Fitting an antibody to the strands of a TusA sulfurtransferase

The site on this bacterial TusA family sulfurtransferase posed a problem of mixed chemistry. Its strands displayed greasy and aromatic side chains among acids and arginines, so a binder had to cover nonpolar surface without burying unpartnered charges.

The target sequence: MLDGSGLPLTCANLTPLMKERIRELQSGQVLEVLADDPAAREGVPAWSRLTGNELLATVELDADRTRFYLRKK

The starting antibody Fv: VH: QVQLVESGGGLVQPGGSLRLSCAASGLTFSDYHMNWVRQAPGKGLEWVSVIFTDGDALYADSVKGRFTISRHNSKNTLYLEMNSLRPEDTAVYYCARENPITIHTLDVWGQGTTVTVSS VL: DIQLTQSPSSLSASVGDRVTITCQASQDIRDLLNWYQQKPGKAPKLLIYDATSLQTGVPSRFSASGSGTDFTFTISSLQPEDIATYYCQHPSVTNPNLITFGGGTKVEIK

Predicted structure:
Amino acid sequence: MLDGSGLPLTCANLTPLMKERIRELQSGQVLEVLADDPAAREGVPAWSRLTGNELLATVELDADRTRFYLRKK
Amino acid sequence: QVQLVESGGGLVQPGGSLRLSCAASGLTFSDYHMNWVRQAPGKGLEWVSVIFTDGDALYADSVKGRFTISRHNSKNTLYLEMNSLRPEDTAVYYCARENPITIHTLDVWGQGTTVTVSS
Amino acid sequence: DIQLTQSPSSLSASVGDRVTITCQASQDIRDLLNWYQQKPGKAPKLLIYDATSLQTGVPSRFSASGSGTDFTFTISSLQPEDIATYYCQHPSVTNPNLITFGGGTKVEIK
Repeated sequence: MLDGSGLPLTCANLTPLMKERIRELQSGQVLEVLADDPAAREGVPAWSRLTGNELLATVELDADRTRFYLRKK
Repeated sequence: QVQLVESGGGLVQPGGSLRLSCAASGLTFSDYHMNWVRQAPGKGLEWVSVIFTDGDALYADSVKGRFTISRHNSKNTLYLEMNSLRPEDTAVYYCARENPITIHTLDVWGQGTTVTVSS
Repeated sequence: DIQLTQSPSSLSASVGDRVTITCQASQDIRDLLNWYQQKPGKAPKLLIYDATSLQTGVPSRFSASGSGTDFTFTISSLQPEDIATYYCQHPSVTNPNLITFGGGTKVEIK
């Protein structure tokens, strides 16, 4: 799991961590990402489309926090 | 060897309370989401609750407001606090570990502890 | 809510028979479906995850296929130790219930 709590969705914060962590997985394995920046609800799906890593699920925990499940292509 | 051992089951009257424990060994407990799954006598499996590694929790509608899942990572222990118990809560309760590189698969299970809610 | 319907609810077969169990989801769940075995008096055991992937240590006579709404679990040659109830499970990600199990299929030897 990648705990992105307190990290805004930016190229200097959450996005490079997602890239680094997904590189450590094998094809078909799942990265779970916790984000508390509401912008992640648009930004993580966009990142999924751009990189080709599949967004399997989005779980909204409250107004700000979201849990994403990304499968490495 | 990863091992999960449930305890704390027993006989309780309707409206009563009970607290289940699940002792985990052979793993870095804090790295895993943990679940309770129950099975009424002669019936199928029913998911009850999950607690995430960060302490967030989700519940099945049938237990929401009555059950509280919690964890104590330094003790490698998962808990289920059950209040306002009903006869339909009678079941074997299993704790189960999620595989972190899949989406919510339950790859290790305990042997279960029996809860009976009866007058 | 996503519902999983298993068929049949029970079956009886001979040793060596090919056994097929189905699980149908009430809506498209991609490949997000797992299969568990529960022997009498025992805890469930994960056999297959993500529709087709065999868990480590599980014999190759077990397999599964499907995606979307229709899923199939197969035992290629039934053995006496395969007497169990088999459950499909979906990790629901949009519903108040995170995890949903099918009703189970009890497999017996004739």

Residues were numbered sequentially along each chain, not by an antibody convention. All structures and outcomes described here were computed, not measured. In each round, the parent was the best design so far.

Round 1 combined heavy F52M, T53I and D54R with light R30S. In heavy CDR2, F52 had rested against target R67, D54 had formed a salt bridge with it, and T53 had grazed target M1. Light R30 had paired with target E54 and hydrogen-bonded to the target's L55 backbone. Predicted binding got far worse, and no reliable pose emerged. Removing two salt bridges and setting an arginine beside target R67 plausibly contributed.

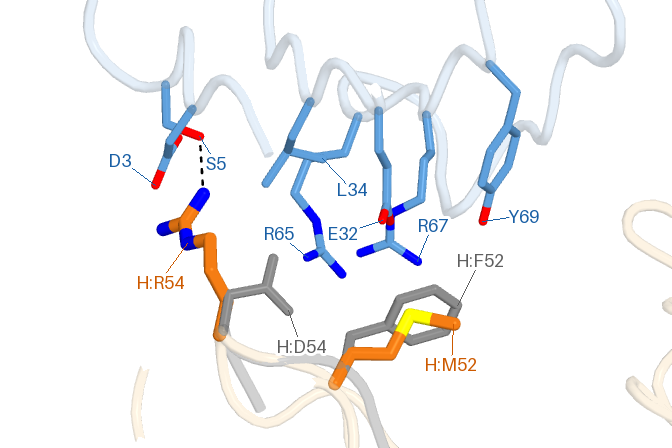
Heavy D54R and F52M near target E32, R65 and R67, with old side chains gray, new ones orange and target residues blue. Dashes in these pictures mark polar contacts in a single prediction; the text follows the consensus of the predictions, so the two can differ.

Round 2 made heavy H33M and T102D with light R30E and V93T. Heavy H33 had hydrogen-bonded to target E32, and heavy T102 had brushed target V30. Light R30 had held target E54, while light V93 lay against target A57. The variant was dropped, with much weaker modelled binding. Its placement was uncertain, but a glutamate facing target E54 suggested repulsion.

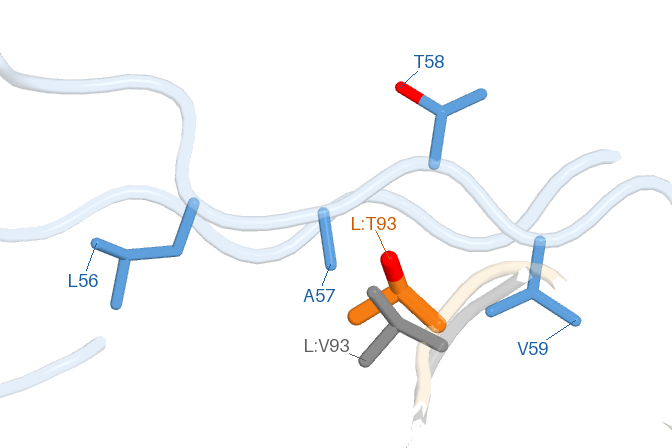
Light V93T laid onto the parent's pose, beside target L56, A57, T58 and V59.

Round 3 paired heavy F52Q with light R30K, replacing the ring against target R67 and the CDR1 arginine at target E54. The predicted verdict was strongly detrimental, with no trustworthy pose. Lysine kept the charge, so either arginine's shape and hydrogen bonding mattered, or the lost ring did, or both.

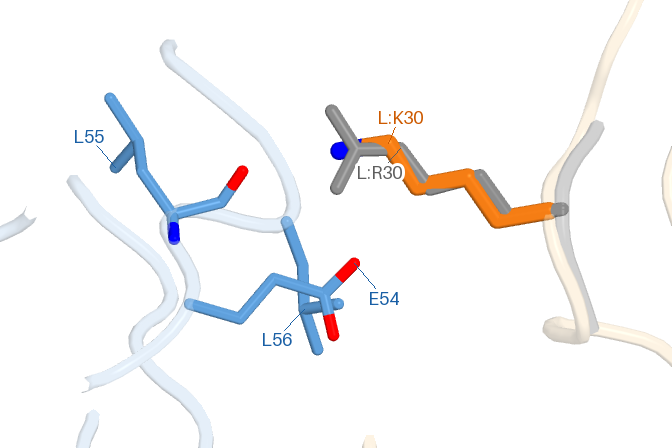
Light R30K beside target E54, L55 and L56.

Round 4 tested heavy D31S, at a CDR1 position without lasting target contact. Predicted binding stayed about where it was, and the parent was retained. Serine found no steady partner either, which probably explained the indifference.

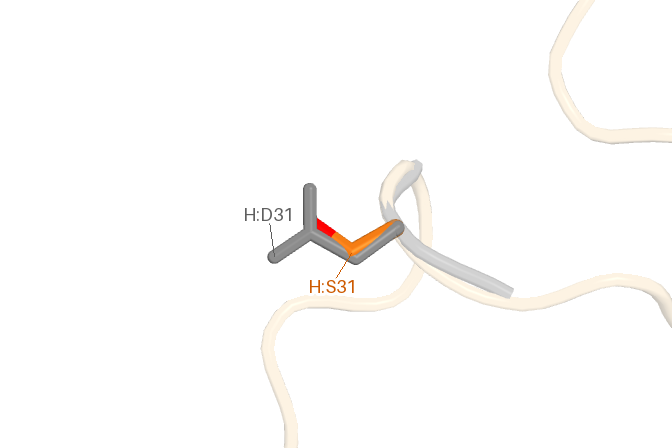
Heavy D31S, with no target residue near enough to draw.

Round 5 made heavy F52E alone, again replacing the ring against target R67. This variant was discarded, as it was expected to bind far worse, and it could not be placed reliably. An acid might have seemed a natural partner for arginine, but it sacrificed a broad nonpolar face and may have been repelled by nearby target E32.

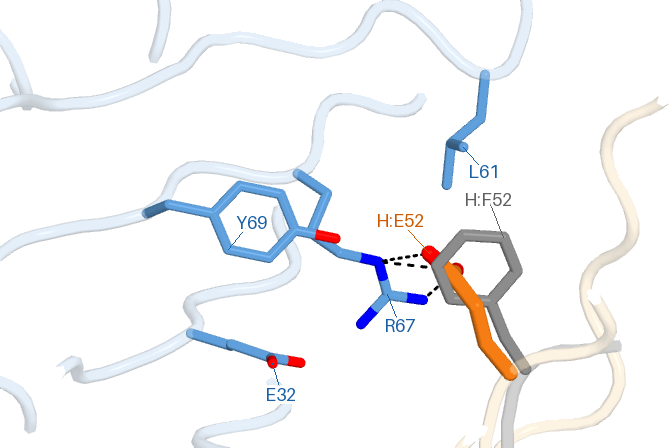
Heavy F52E among target E32, L61, R67 and Y69.

Round 6 brought heavy D54S, D56G, I101P and I103Q. The aspartates had both paired with target R67, and heavy D56 also with target R65. In heavy CDR3, I101 had touched target Q29 and made a backbone hydrogen bond with target V30, while I103 covered target L56 and Y69. The computed effect was severely harmful, leaving no credible pose. Suspects abounded: both charges were gone, proline lacks a backbone NH, and glutamine put an amide on a greasy patch.

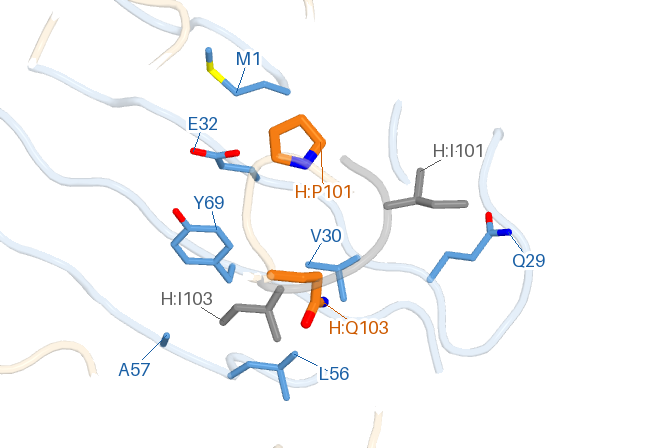
Heavy I103Q and I101P laid onto the parent's pose, near target Q29, V30, L56 and Y69.

Round 7 made heavy F52W alone, enlarging the ring against target R67. Predicted binding got better, and this became the parent. Tryptophan kept that contact, reached target L61 and hydrogen-bonded to target E32 and Y69. Heavy H104 lost its own bond to target Y69, while light R30 settled against target E54. The indole probably helped by offering both a wider face and an NH donor.

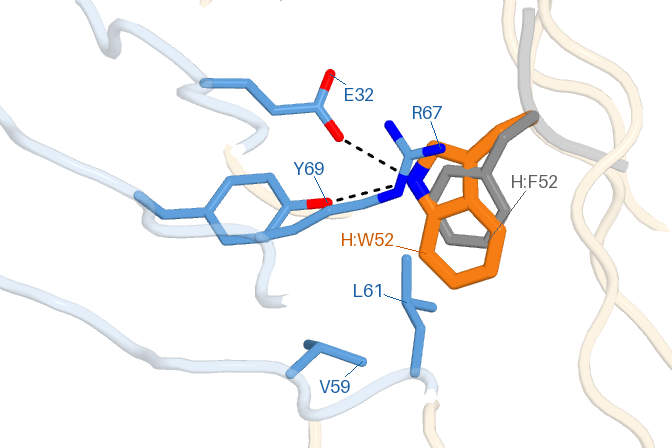
Heavy F52W among target E32, V59, L61, R67 and Y69.

Round 8 combined heavy D54T, D56Q and I103L with light D31Y. The heavy aspartates had held target R65 and R67 between them, heavy I103 had covered target L56 and Y69, and light D31 had paired with target R71. The variant was set aside, with far poorer predicted binding and no dependable pose. Stripping three acids from an arginine-rich face seemed a likelier cause than the conservative leucine swap.

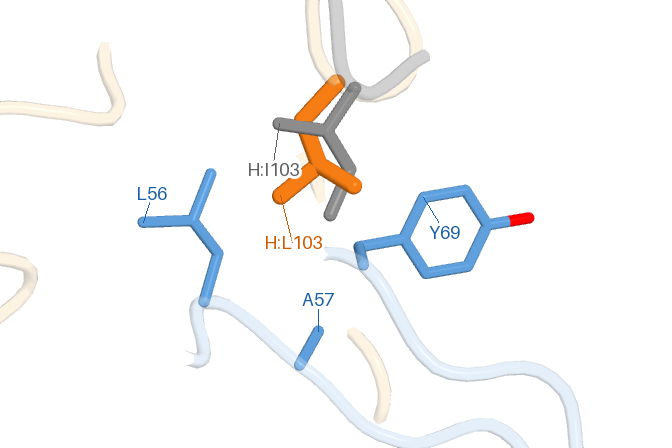
Heavy I103L laid onto the parent's pose, beside target L56, A57 and Y69.

Round 9 made heavy D54Q and I103Y, altering a partner of target R67 and the residue over target L56 and Y69. The modelled verdict was again strongly unfavorable, and the pose was unresolved. Lost charge, crowding by tyrosine, or both could have been responsible.

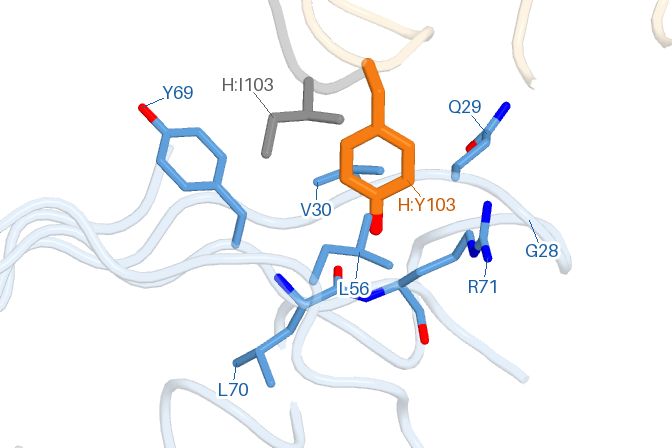
Heavy I103Y laid onto the parent's pose, near target V30, L56, Y69 and R71.

Round 10 joined heavy I101N and H104F to light N95T and L98D. Heavy I101 had met target Q29 and V30, and heavy H104 had leaned on target Y69. In light CDR3, N95 had lacked a steady partner and L98 had skimmed target V59. Computed binding improved, and all four mutations were carried forward. Heavy N101 and F104 preserved the old contacts, light T95 grazed target T58, and light D98 made no lasting contact. Phenylalanine may have suited a spot where histidine no longer hydrogen-bonded, but the contacts did not clearly explain the gain.

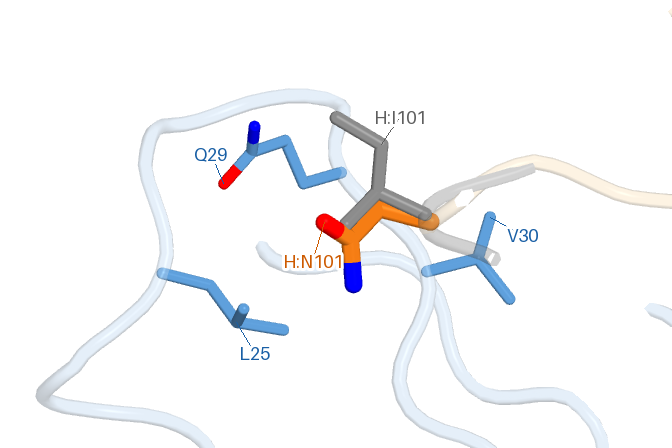
Heavy I101N beside target L25, Q29 and V30.

Round 11 paired heavy A57T with light V93P. The alanine had made no steady contact, and the valine by then only brushed target L56 and A57. The variant was a keeper, predicted to bind better, and became the parent with both mutations. Heavy T57 still lacked a partner, whereas light P93 nestled against target A57, V59 and Y69. Proline's compact ring plausibly filled this patch and stiffened the loop, though it was never tested alone.

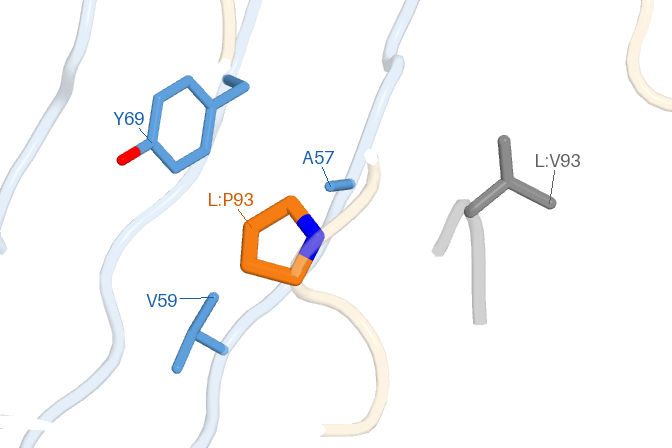
Light V93P beside target A57, V59 and Y69, with the old binder laid onto the new pose.

Round 12 made heavy D54V, N101D and I103M with light S92R. Heavy D54 had paired with target R67, heavy I103 had covered target L56 and Y69, and light S92 had grazed target L56 and A57. Heavy N101 had touched target Q29 and now bound the target's V30 backbone through both main chain and side chain. The prediction was sharply detrimental. Heavy V54 touched target D3 instead of R67, and heavy D101 lost both hydrogen bonds. Heavy M103 kept its patch and added target A57, while light R92 remained peripheral. The lost polar pairings were the likeliest cause, since aspartate cannot donate a hydrogen bond as asparagine does.

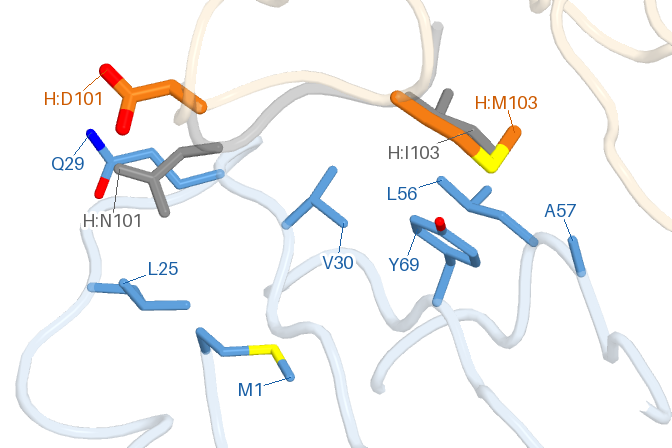
Heavy I103M and N101D near target Q29, V30, L56 and Y69.

Round 13 combined heavy N101D with light D31S, L32G and T94R. The old residues had, respectively, bonded to target V30, paired with target R71, covered target L56 and skimmed target L56 through T58. Expected binding fell steeply. The pose shifted, heavy D101 again lost its bonds, and light S31 and G32 made no steady contact. Light R94 gained a backbone hydrogen bond with target E60, apparently too little compensation.

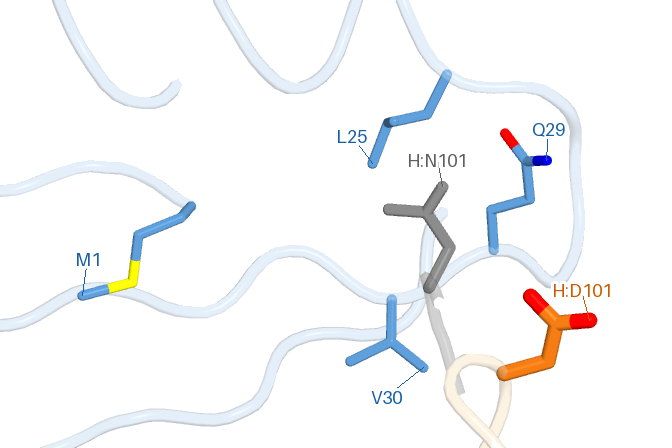
Heavy N101D near target M1, L25, Q29 and V30.

Round 14 made heavy W52Y and D56S with light R30F and T94V. Heavy W52 had engaged target L61, R67 and Y69, and heavy D56 target R65 and R67. Light R30 had gripped target E54 through L56, while light T94 lay near target T58. The variant was dropped for much weaker predicted binding. Heavy Y52 retained only target R67, heavy S56 merely hydrogen-bonded to that arginine, and light F30 kept its packing but no polar bonds. The pose moved, and heavy N101 lost its backbone pairing. Packing alone seemed a poor substitute for charge partners.

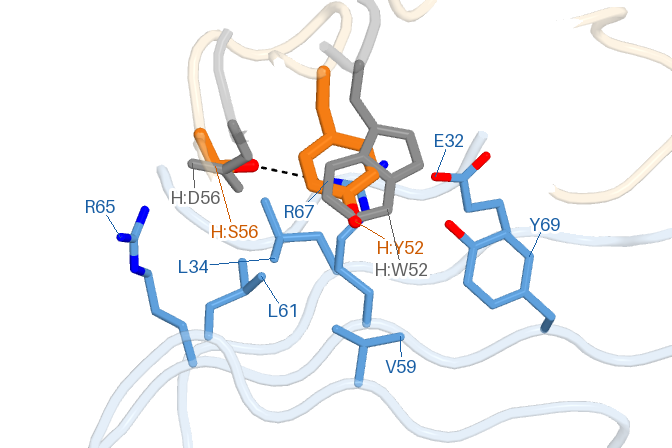
Heavy W52Y and D56S near target L61, R65, R67 and Y69.

Round 15 made light S92N and P93K. The serine had brushed target L56 and A57, and the proline had sat against target A57, V59 and Y69. The computed verdict was detrimental, though less drastically. Light N92 packed against target A57 and heavy W52 regained a bond to target E32, but light K93 only grazed target A57 and T58. Lysine probably suited the nonpolar patch poorly.

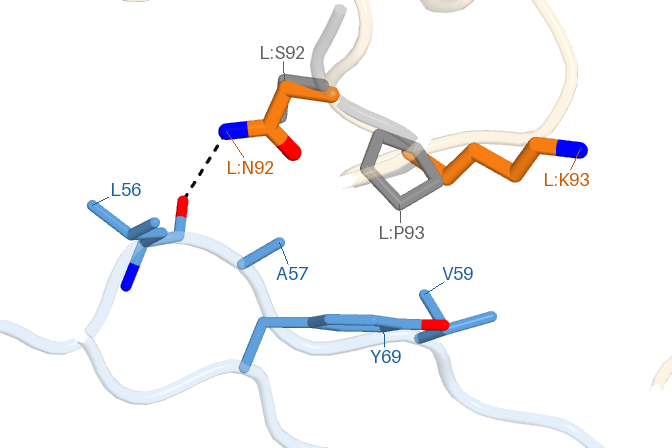
Light P93K and S92N beside target L56, A57, V59 and Y69.

Round 16 paired heavy N101Q with light L32F, enlarging the residues at target V30 and L56, respectively. Predicted binding got far worse. Heavy Q101 lost the hydrogen bonds to target V30. Light F32 still covered target L56, but light R30 let go of that residue and light D31 lost target R71, despite small gains elsewhere. Extra bulk at either position may have displaced these contacts.

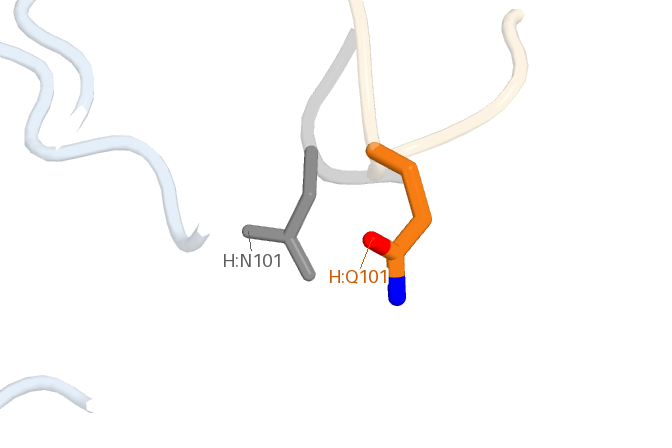
Heavy N101Q, with the old binder laid onto the new pose and no target residue near enough to draw.

The best design came from round 11, with a confidently modelled interface and far better predicted binding than the start. It carried heavy F52W, A57T, I101N and H104F, and light V93P, N95T and L98D.

Its sequence: VH: QVQLVESGGGLVQPGGSLRLSCAASGLTFSDYHMNWVRQAPGKGLEWVSVIWTDGDTLYADSVKGRFTISRHNSKNTLYLEMNSLRPEDTAVYYCARENPNTIFTLDVWGQGTTVTVSS VL: DIQLTQSPSSLSASVGDRVTITCQASQDIRDLLNWYQQKPGKAPKLLIYDATSLQTGVPSRFSASGSGTDFTFTISSLQPEDIATYYCQHPSPTTPNDITFGGGTKVEIK

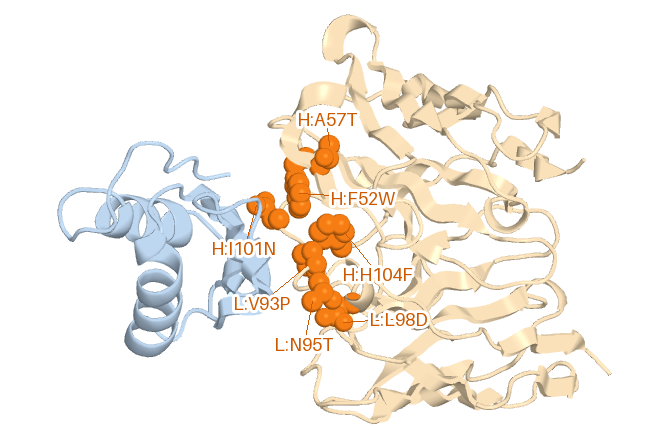
The final complex, with the target pale blue, the binder pale orange and side chains differing from the start as orange spheres.

Overall, the predictions favored a nonpolar center ringed by matched polar partners. The firmest evidence, from single mutations, supported tryptophan at heavy 52, against target L61, R67 and Y69, and argued against glutamate there. The center at target L56, A57, V59 and Y69 was served by heavy I103 and F104 and light L32 and P93. Around it, the favored design kept aspartates at heavy 54 and 56 for target R65 and R67, aspartate at light 31 for target R71, arginine at light 30 for target E54, and histidine at heavy 33 for target E32. Asparagine at heavy 101 fitted the target's V30 backbone. Although these changes were tested only in combination, the predictions argued against removing the salt bridges, putting lysine at light 93, or charging or lengthening heavy N101.